The target is an RNA polymerase sigma-70 factor (ECF subfamily) from Pseudomonadota.

Target sequence: MSAEILKRACEGDRDAFSALIETHYDFIHAVAWRWSGVASDAEDIAQEVCIRLARAIRGFRGNSSLRTWLYTMTLNAVRDHQRQAARRSREEKRLANDPLYSSPPPEHDGSGDDALWAAVRTLPEKQRDAVLLVYAEGLSHAAAADVIGCSEKTVSWNLHEARKRLKDLLRKEAV

Starting minibinder sequence: SAEAIKQMNLGAIVNLMEILFIEAANGKDEDANEQPNREAIERVLQILESIEGQIRDPALMRYYKRVRRRIRRYLAQ

Here is the predicted structure of the unmutated complex.
Amino acid sequence: MSAEILKRACEGDRDAFSALIETHYDFIHAVAWRWSGVASDAEDIAQEVCIRLARAIRGFRGNSSLRTWLYTMTLNAVRDHQRQAARRSREEKRLANDPLYSSPPPEHDGSGDDALWAAVRTLPEKQRDAVLLVYAEGLSHAAAADVIGCSEKTVSWNLHEARKRLKDLLRKEAV
Amino acid sequence: SAEAIKQMNLGAIVNLMEILFIEAANGKDEDANEQPNREAIERVLQILESIEGQIRDPALMRYYKRVRRRIRRYLAQ
């Protein structure tokens, strides 16, 4: 199903493109949520990815898997969104200079299992990126290196460091 | 949908926990031998079992049960 639909979408078939989006939207959104931690941001990012995908699908040549390509797009959209949020925060700080004026914290989600994802998000950026790409999403070290923009050796090093930190966290959080 | 996204995130948790189990069970790291890594493996199992009730996708449930069985077998020895 997916290979023929992908081929037709790359050729400009609108029904095939819509089916491709329908198939992959939840993946894109789940990735955006894992990186952002905020449901409303994840929705905005996922919609932006769909817009970028519509513009870029004709240029997809299959040099990487579709999943890797979608992940790269999603991560770039997350990073763009984070840059925009940082700019807005600086502007708000200039305007308000008020301790009570801040970005609203994420809503307290009802799930207690988010402690793992919160711990992953506290990792240094390259460690977090490596864990999410390789362990959560199943990318090879080479594909993860391409997405991050670093060497495979750097991916392997960051995975090693992240495993140590996560094992320590798991050992200590039992209390 | 919110439920489908939740199932994907649960799948990522199971995959990450499997990798941490394999790492801890193999004991091959550059640091000194850490005996016992069983505490970390017990934590992995606790996290996995805490999410079982949220799993709705049958394929994910099968994968989860396979991972859980391997960890329980390891801890039983």

All structures are modelled, and all effects on binding are predicted by scoring those models rather than measured.

## Mutant 1: I13F

Ile13, in the binder's first helix, rests against target Leu116 and Trp117. I13F is predicted to strengthen binding greatly and becomes the incumbent. Phe13 keeps both partners and adds target Asp113, probably because the aromatic ring covers this largely hydrophobic patch more fully. Nearby, binder Asn9 gains target Ala30, binder Ala12 gains target Arg34, and binder Asn15 moves its hydrogen bond along the target backbone from Tyr135 to Ala136.

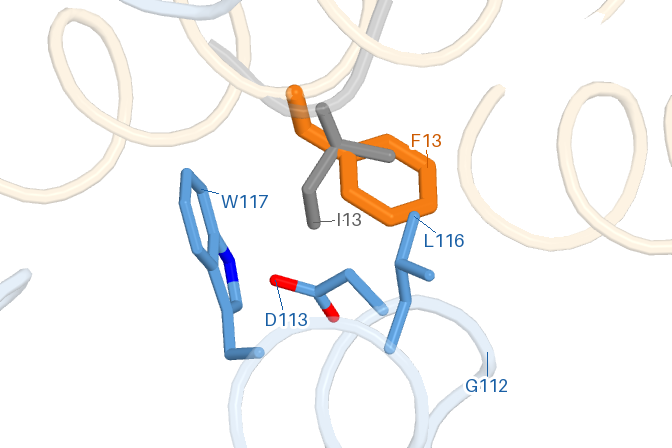
I13F with target Asp113, Leu116 and Trp117, showing the old side chain in gray, the new one in orange and the target's residues in blue. Here and below, any dashes link polar atoms that lie close in one sampled model; the text follows the consensus of the predictions, so the two can differ.

## Mutant 2: N9M

Asn9 of the first helix contacts target Ala30 and Trp33 and hydrogen-bonds to target Arg34. N9M ranks far lower than the incumbent. The mutant cannot be placed reliably on the target. Methionine lacks asparagine's amide, so loss of the hydrogen bond is a plausible cause, as is its extra length.

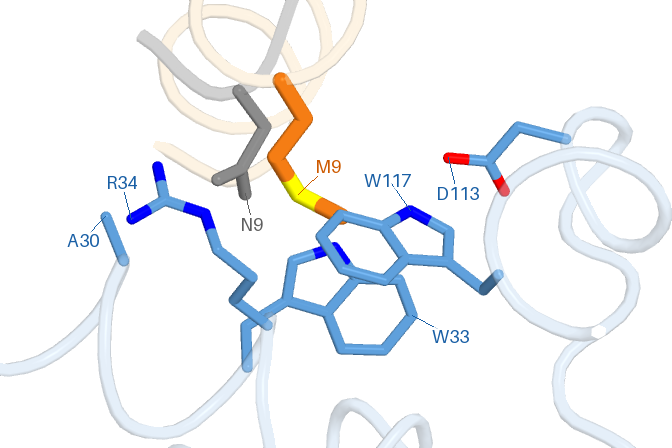
N9M with target Ala30, Trp33 and Arg34.

## Mutant 3: A12I

Ala12, one turn further along, lies against target Arg34, Trp117 and Ala136. With A12I, predicted binding is much weaker. No dependable bound arrangement emerges, which suggests that a branched side chain is too bulky for the space the methyl group occupies.

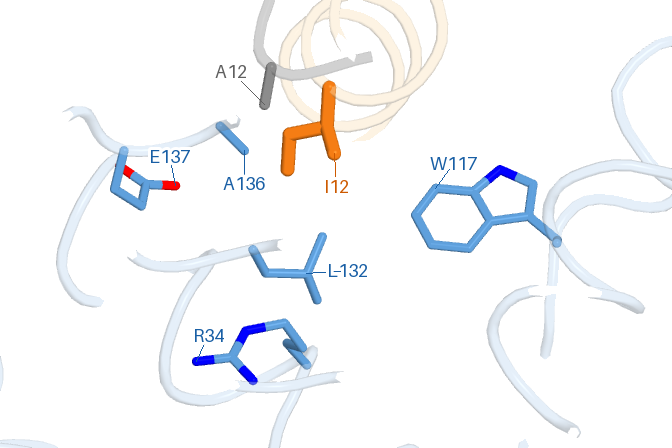
A12I with target Arg34, Trp117 and Ala136.

## Mutant 4: L16A

Leu16 of the first helix spans target Leu116 and Tyr135. L16A is far inferior by the score. The binder's position becomes uncertain, and the likely cost is a gap in the hydrophobic packing that alanine is too short to fill.

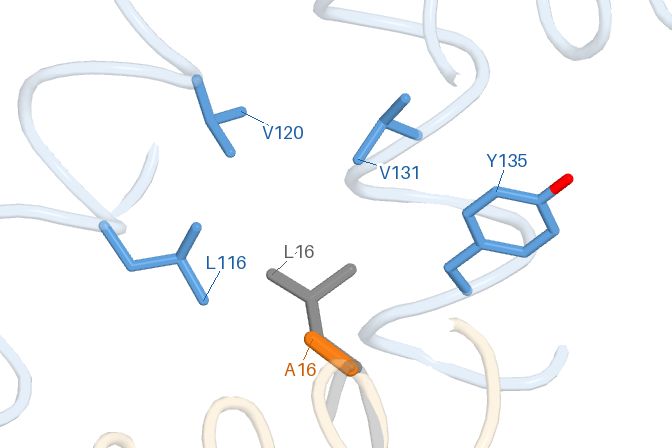
L16A, laid onto the incumbent's pose, with target Leu116, Val120, Val131 and Tyr135.

## Mutant 5: A12Y

A12Y puts an aromatic ring where binder Ala12 meets target Arg34, Trp117 and Ala136. The substitution is predicted to weaken binding severely. As with isoleucine, the complex cannot be modelled with confidence, pointing again to a shortage of room.

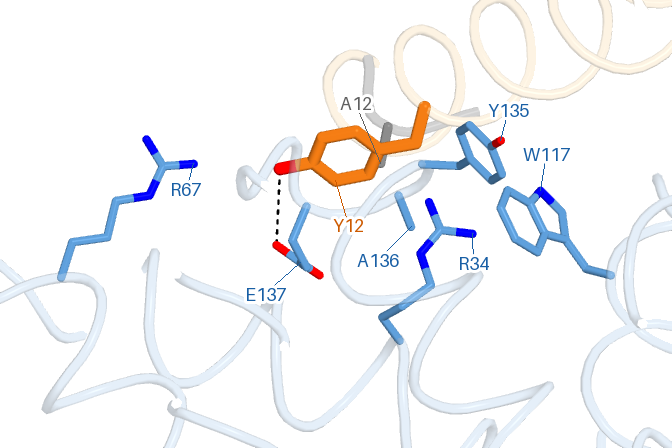
A12Y with target Arg34, Trp117, Ala136 and Glu137.

## Mutant 6: I47L

Ile47, in the binder's second helix, only grazes target Gly112 and Leu170. I47L ranks lower and is not kept. Leu47 settles against target Gly112 and Glu173, and binder Phe13 also reaches Gly112, but binder Leu20 loses target Leu116. The different branching may shift the helices, trading a hydrophobic contact for less useful ones.

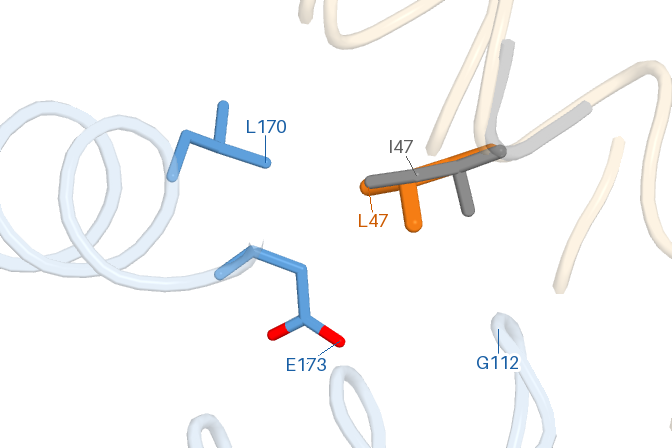
I47L with target Gly112, Leu170 and Glu173.

## Mutant 7: I19R

Ile19 of the first helix leans on target Tyr135. With I19R the modelled interface improves, and the substitution joins I13F in the incumbent. Arg19 keeps the same partner. Binder Leu16, Leu20 and Ala40 gain target Ala136, Tyr135 and Lys167, respectively, while Leu20 leaves target Leu116 and Leu166. Arginine can lay its flexible stem along a ring while its charged tip stays solvated, which may let the neighbouring residues seat better.

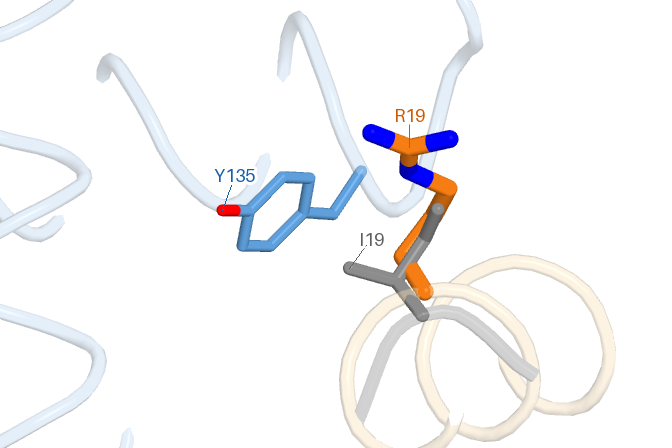
I19R with target Tyr135.

## Mutant 8: A24F

Ala24, late in the first helix, has no persistent contact with the target. A24F is superior by the score and is carried forward with I13F+I19R. Phe24 reaches target Lys167 and Leu170, and binder Pro36 gains target Arg171, although binder Leu16 loses target Leu116. The ring probably extends the interface by covering the leucine and the hydrocarbon part of the lysine.

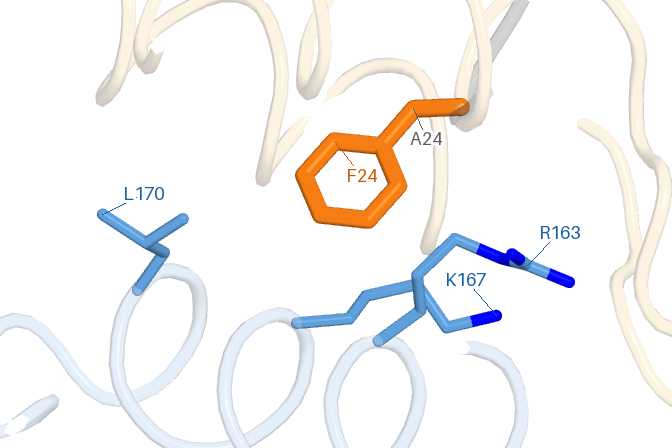
A24F with target Arg163, Lys167 and Leu170.

## Mutant 9: L10P

Leu10 of the first helix makes only marginal contact with target Asp113. With L10P the modelled interface deteriorates sharply. Pro10 has no lasting partner, and binder Ser1 and Met8 lose target Asp26 while binder Ile5 loses target Ala30. Proline cannot donate a backbone hydrogen bond, so it likely distorts the helix and displaces the binder's N-terminal end.

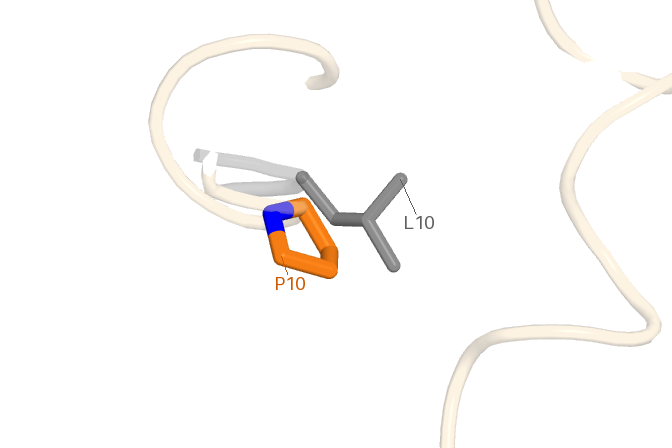
L10P, with the incumbent laid onto the mutant's pose and no target residue near enough to draw.

## Mutant 10: E39Y

Glu39 of the second helix forms a salt bridge with target Arg171. E39Y leaves predicted binding about the same, and the incumbent stays. Tyr39 lies against that arginine, so ring packing may make up for the lost charge pair.

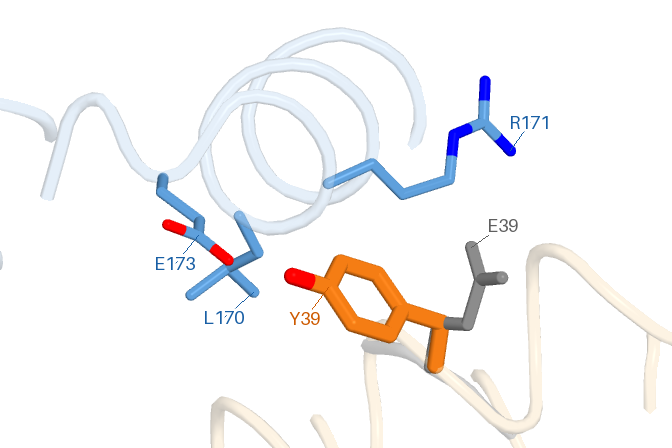
E39Y with target Leu170, Arg171 and Glu173.

## Mutant 11: S1N

Ser1, in the binder's N-terminal loop, makes a backbone hydrogen bond to target Asp26. S1N ranks about level with the incumbent and is not adopted. Asn1 merely brushes the aspartate, suggesting that this terminal bond contributes little.

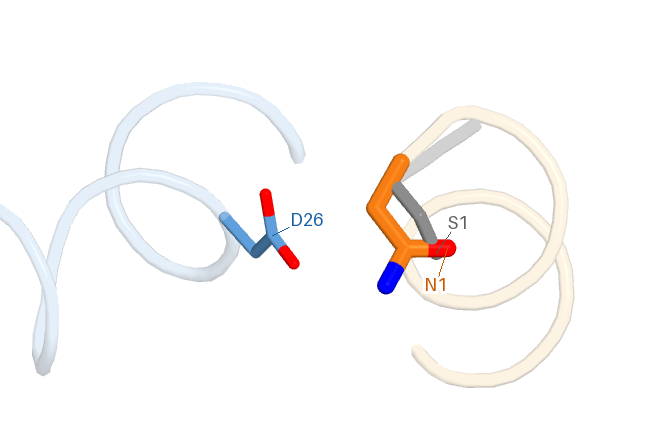
S1N with target Asp26.

## Mutant 12: A40S

Ala40 of the second helix sits against target Lys167. A40S is roughly equivalent by the score, so alanine remains. Ser40 hydrogen-bonds to the backbone of that lysine, but the salt bridge from binder Glu39 to target Arg171 disappears. The two changes may cancel, or both may be minor.

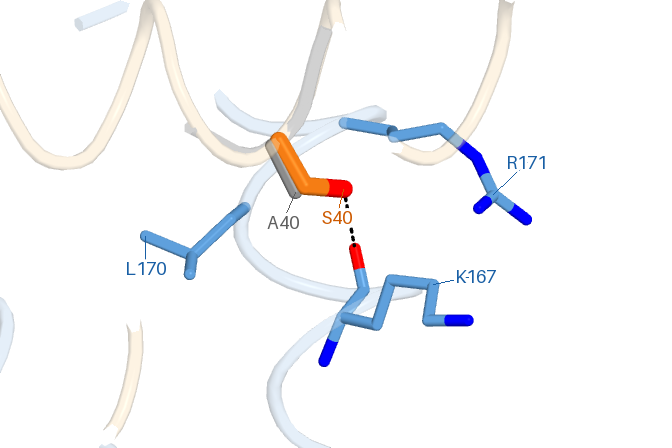
A40S with target Lys167, Leu170 and Arg171.

## Mutant 13: M17I

Met17 of the first helix contacts target Leu116. M17I is predicted to leave binding essentially unchanged and is not retained. Ile17 hardly reaches the leucine, but binder Leu16 regains it and binder Val44 meets target Leu170, which may compensate for the shorter side chain.

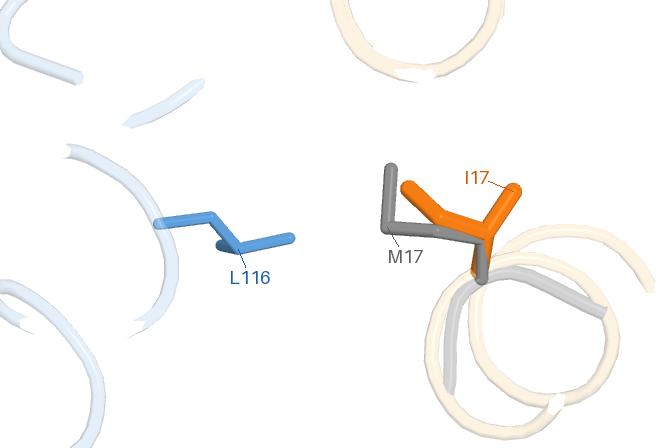
M17I with target Leu116.

## Mutant 14: E39T

E39T puts a small, neutral residue in place of the binder glutamate paired with target Arg171. The mutant ranks alongside the incumbent without replacing it. Thr39 still touches the arginine, while binder Ala40 loses target Lys167. The salt bridge appears dispensable, perhaps because water competes for both charges.

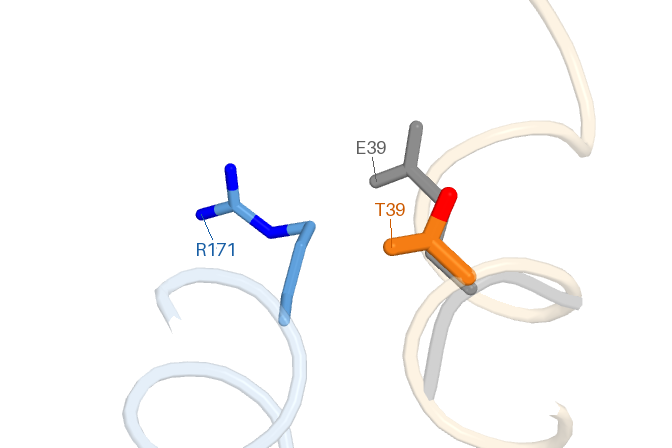
E39T with target Arg171.

## Mutant 15: A12M

In the current incumbent, Ala12 sits against target Arg34 and Ala136. With A12M, predicted binding is far weaker. Met12 keeps both and adds target Trp117 and Glu137, but binder Asn9 loses a hydrogen bond to the backbone of target Ala30 that appeared with A24F. Together with the isoleucine and tyrosine mutants, this suggests that even a flexible large residue crowds the site, despite touching more of the target.

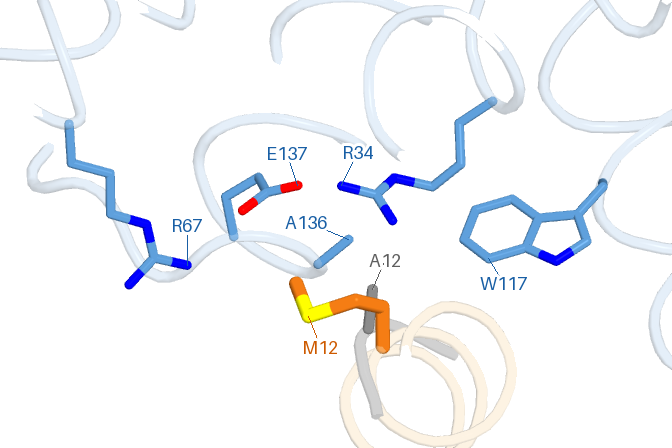
A12M with target Arg34, Trp117, Ala136 and Glu137.

## Mutant 16: R19W

Binder Arg19 lies against target Tyr135. R19W is inferior by the score, and arginine is kept. Trp19 contacts and hydrogen-bonds to the tyrosine and also reaches target Arg163. Binder Met8, Leu16 and Leu20 gain contacts too, but Leu20 leaves target Tyr135, binder Ala40 leaves target Lys167, and binder Asn9 loses its hydrogen bond to target Ala30. The rigid indole may reseat the binder less favorably, though these mixed changes give no clear explanation.

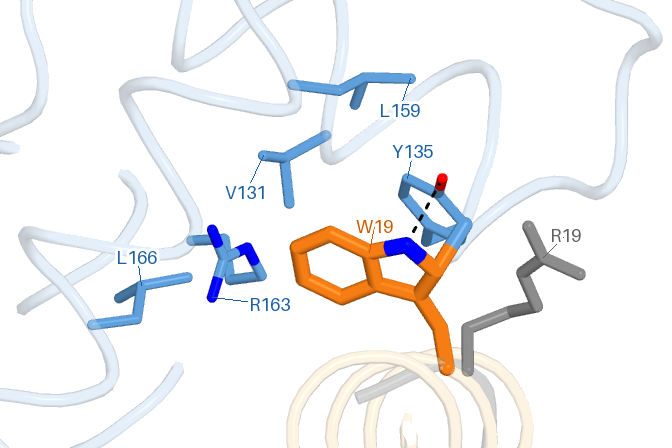
R19W with target Tyr135, Arg163 and Leu166.

## Mutant 17: E39N

E39N substitutes a shorter amide for the binder carboxylate that pairs with target Arg171. The modelled interface is about as good as before, and the incumbent stands. Asn39 makes only glancing contact with the arginine, and binder Ile51 gains target Gly112. Even close packing at position 39 seems optional.

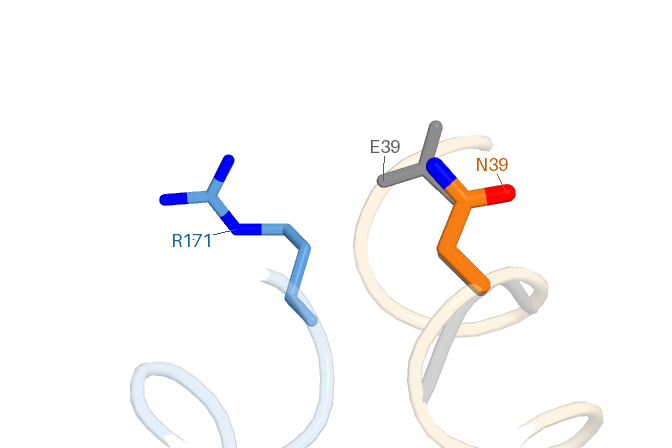
E39N with target Arg171.

## Mutant 18: E39H

E39H brings an imidazole to the site of the binder's salt bridge with target Arg171. Predicted binding is practically the same, so glutamate stays. His39 rests on the arginine and hydrogen-bonds to its backbone, while binder Ala40 loses target Lys167. With tyrosine, threonine and asparagine also tolerated, this position appears to have little influence.

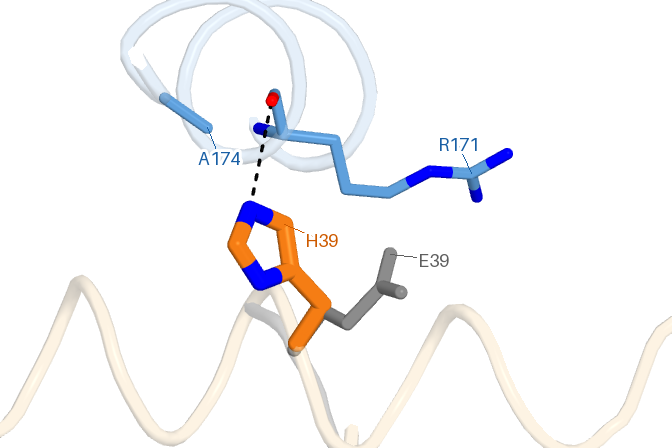
E39H with target Arg171 and Ala174.

## Final design

The best design is I13F+I19R+A24F. It ranks far higher than the starting design, and its interface is modelled with confidence.

Final sequence: SAEAIKQMNLGAFVNLMERLFIEFANGKDEDANEQPNREAIERVLQILESIEGQIRDPALMRYYKRVRRRIRRYLAQ

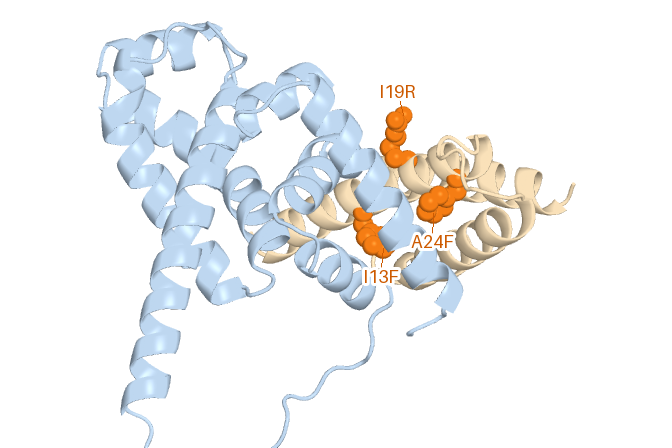
The whole final complex, with the target in pale blue, the binder in pale orange and the I13F+I19R+A24F side chains as orange spheres.

## What the predictions favor

The binder's first helix carries most of the modelled interface. The predictions favor phenylalanine at position 13, over target Asp113, Leu116 and Trp117, and at position 24, over target Lys167 and Leu170. They favor a hydrogen-bonding asparagine at position 9, facing target Ala30 and Arg34, and a small alanine at position 12, against target Arg34 and Ala136. Beside target Tyr135, they prefer leucine to alanine at position 16, and arginine to isoleucine or tryptophan at position 19.

Binder Ile5 and Met8 also cover the target helix around Asp26 and Ala30, binder Asn15 hydrogen-bonds to the backbone of target Ala136, and binder Glu23 pairs with target Arg163, although no mutant tests these positions. Binder positions 1, 17, 39 and 40 tolerate the substitutions tried, without predicted gain.

The predictions argue against bulk at position 12, methionine at 9, proline within the helix at 10 and truncation at 16, and less strongly against tryptophan at 19 and leucine at 47. Added contacts alone are a poor guide: a larger side chain appears to help only where the target leaves room for it.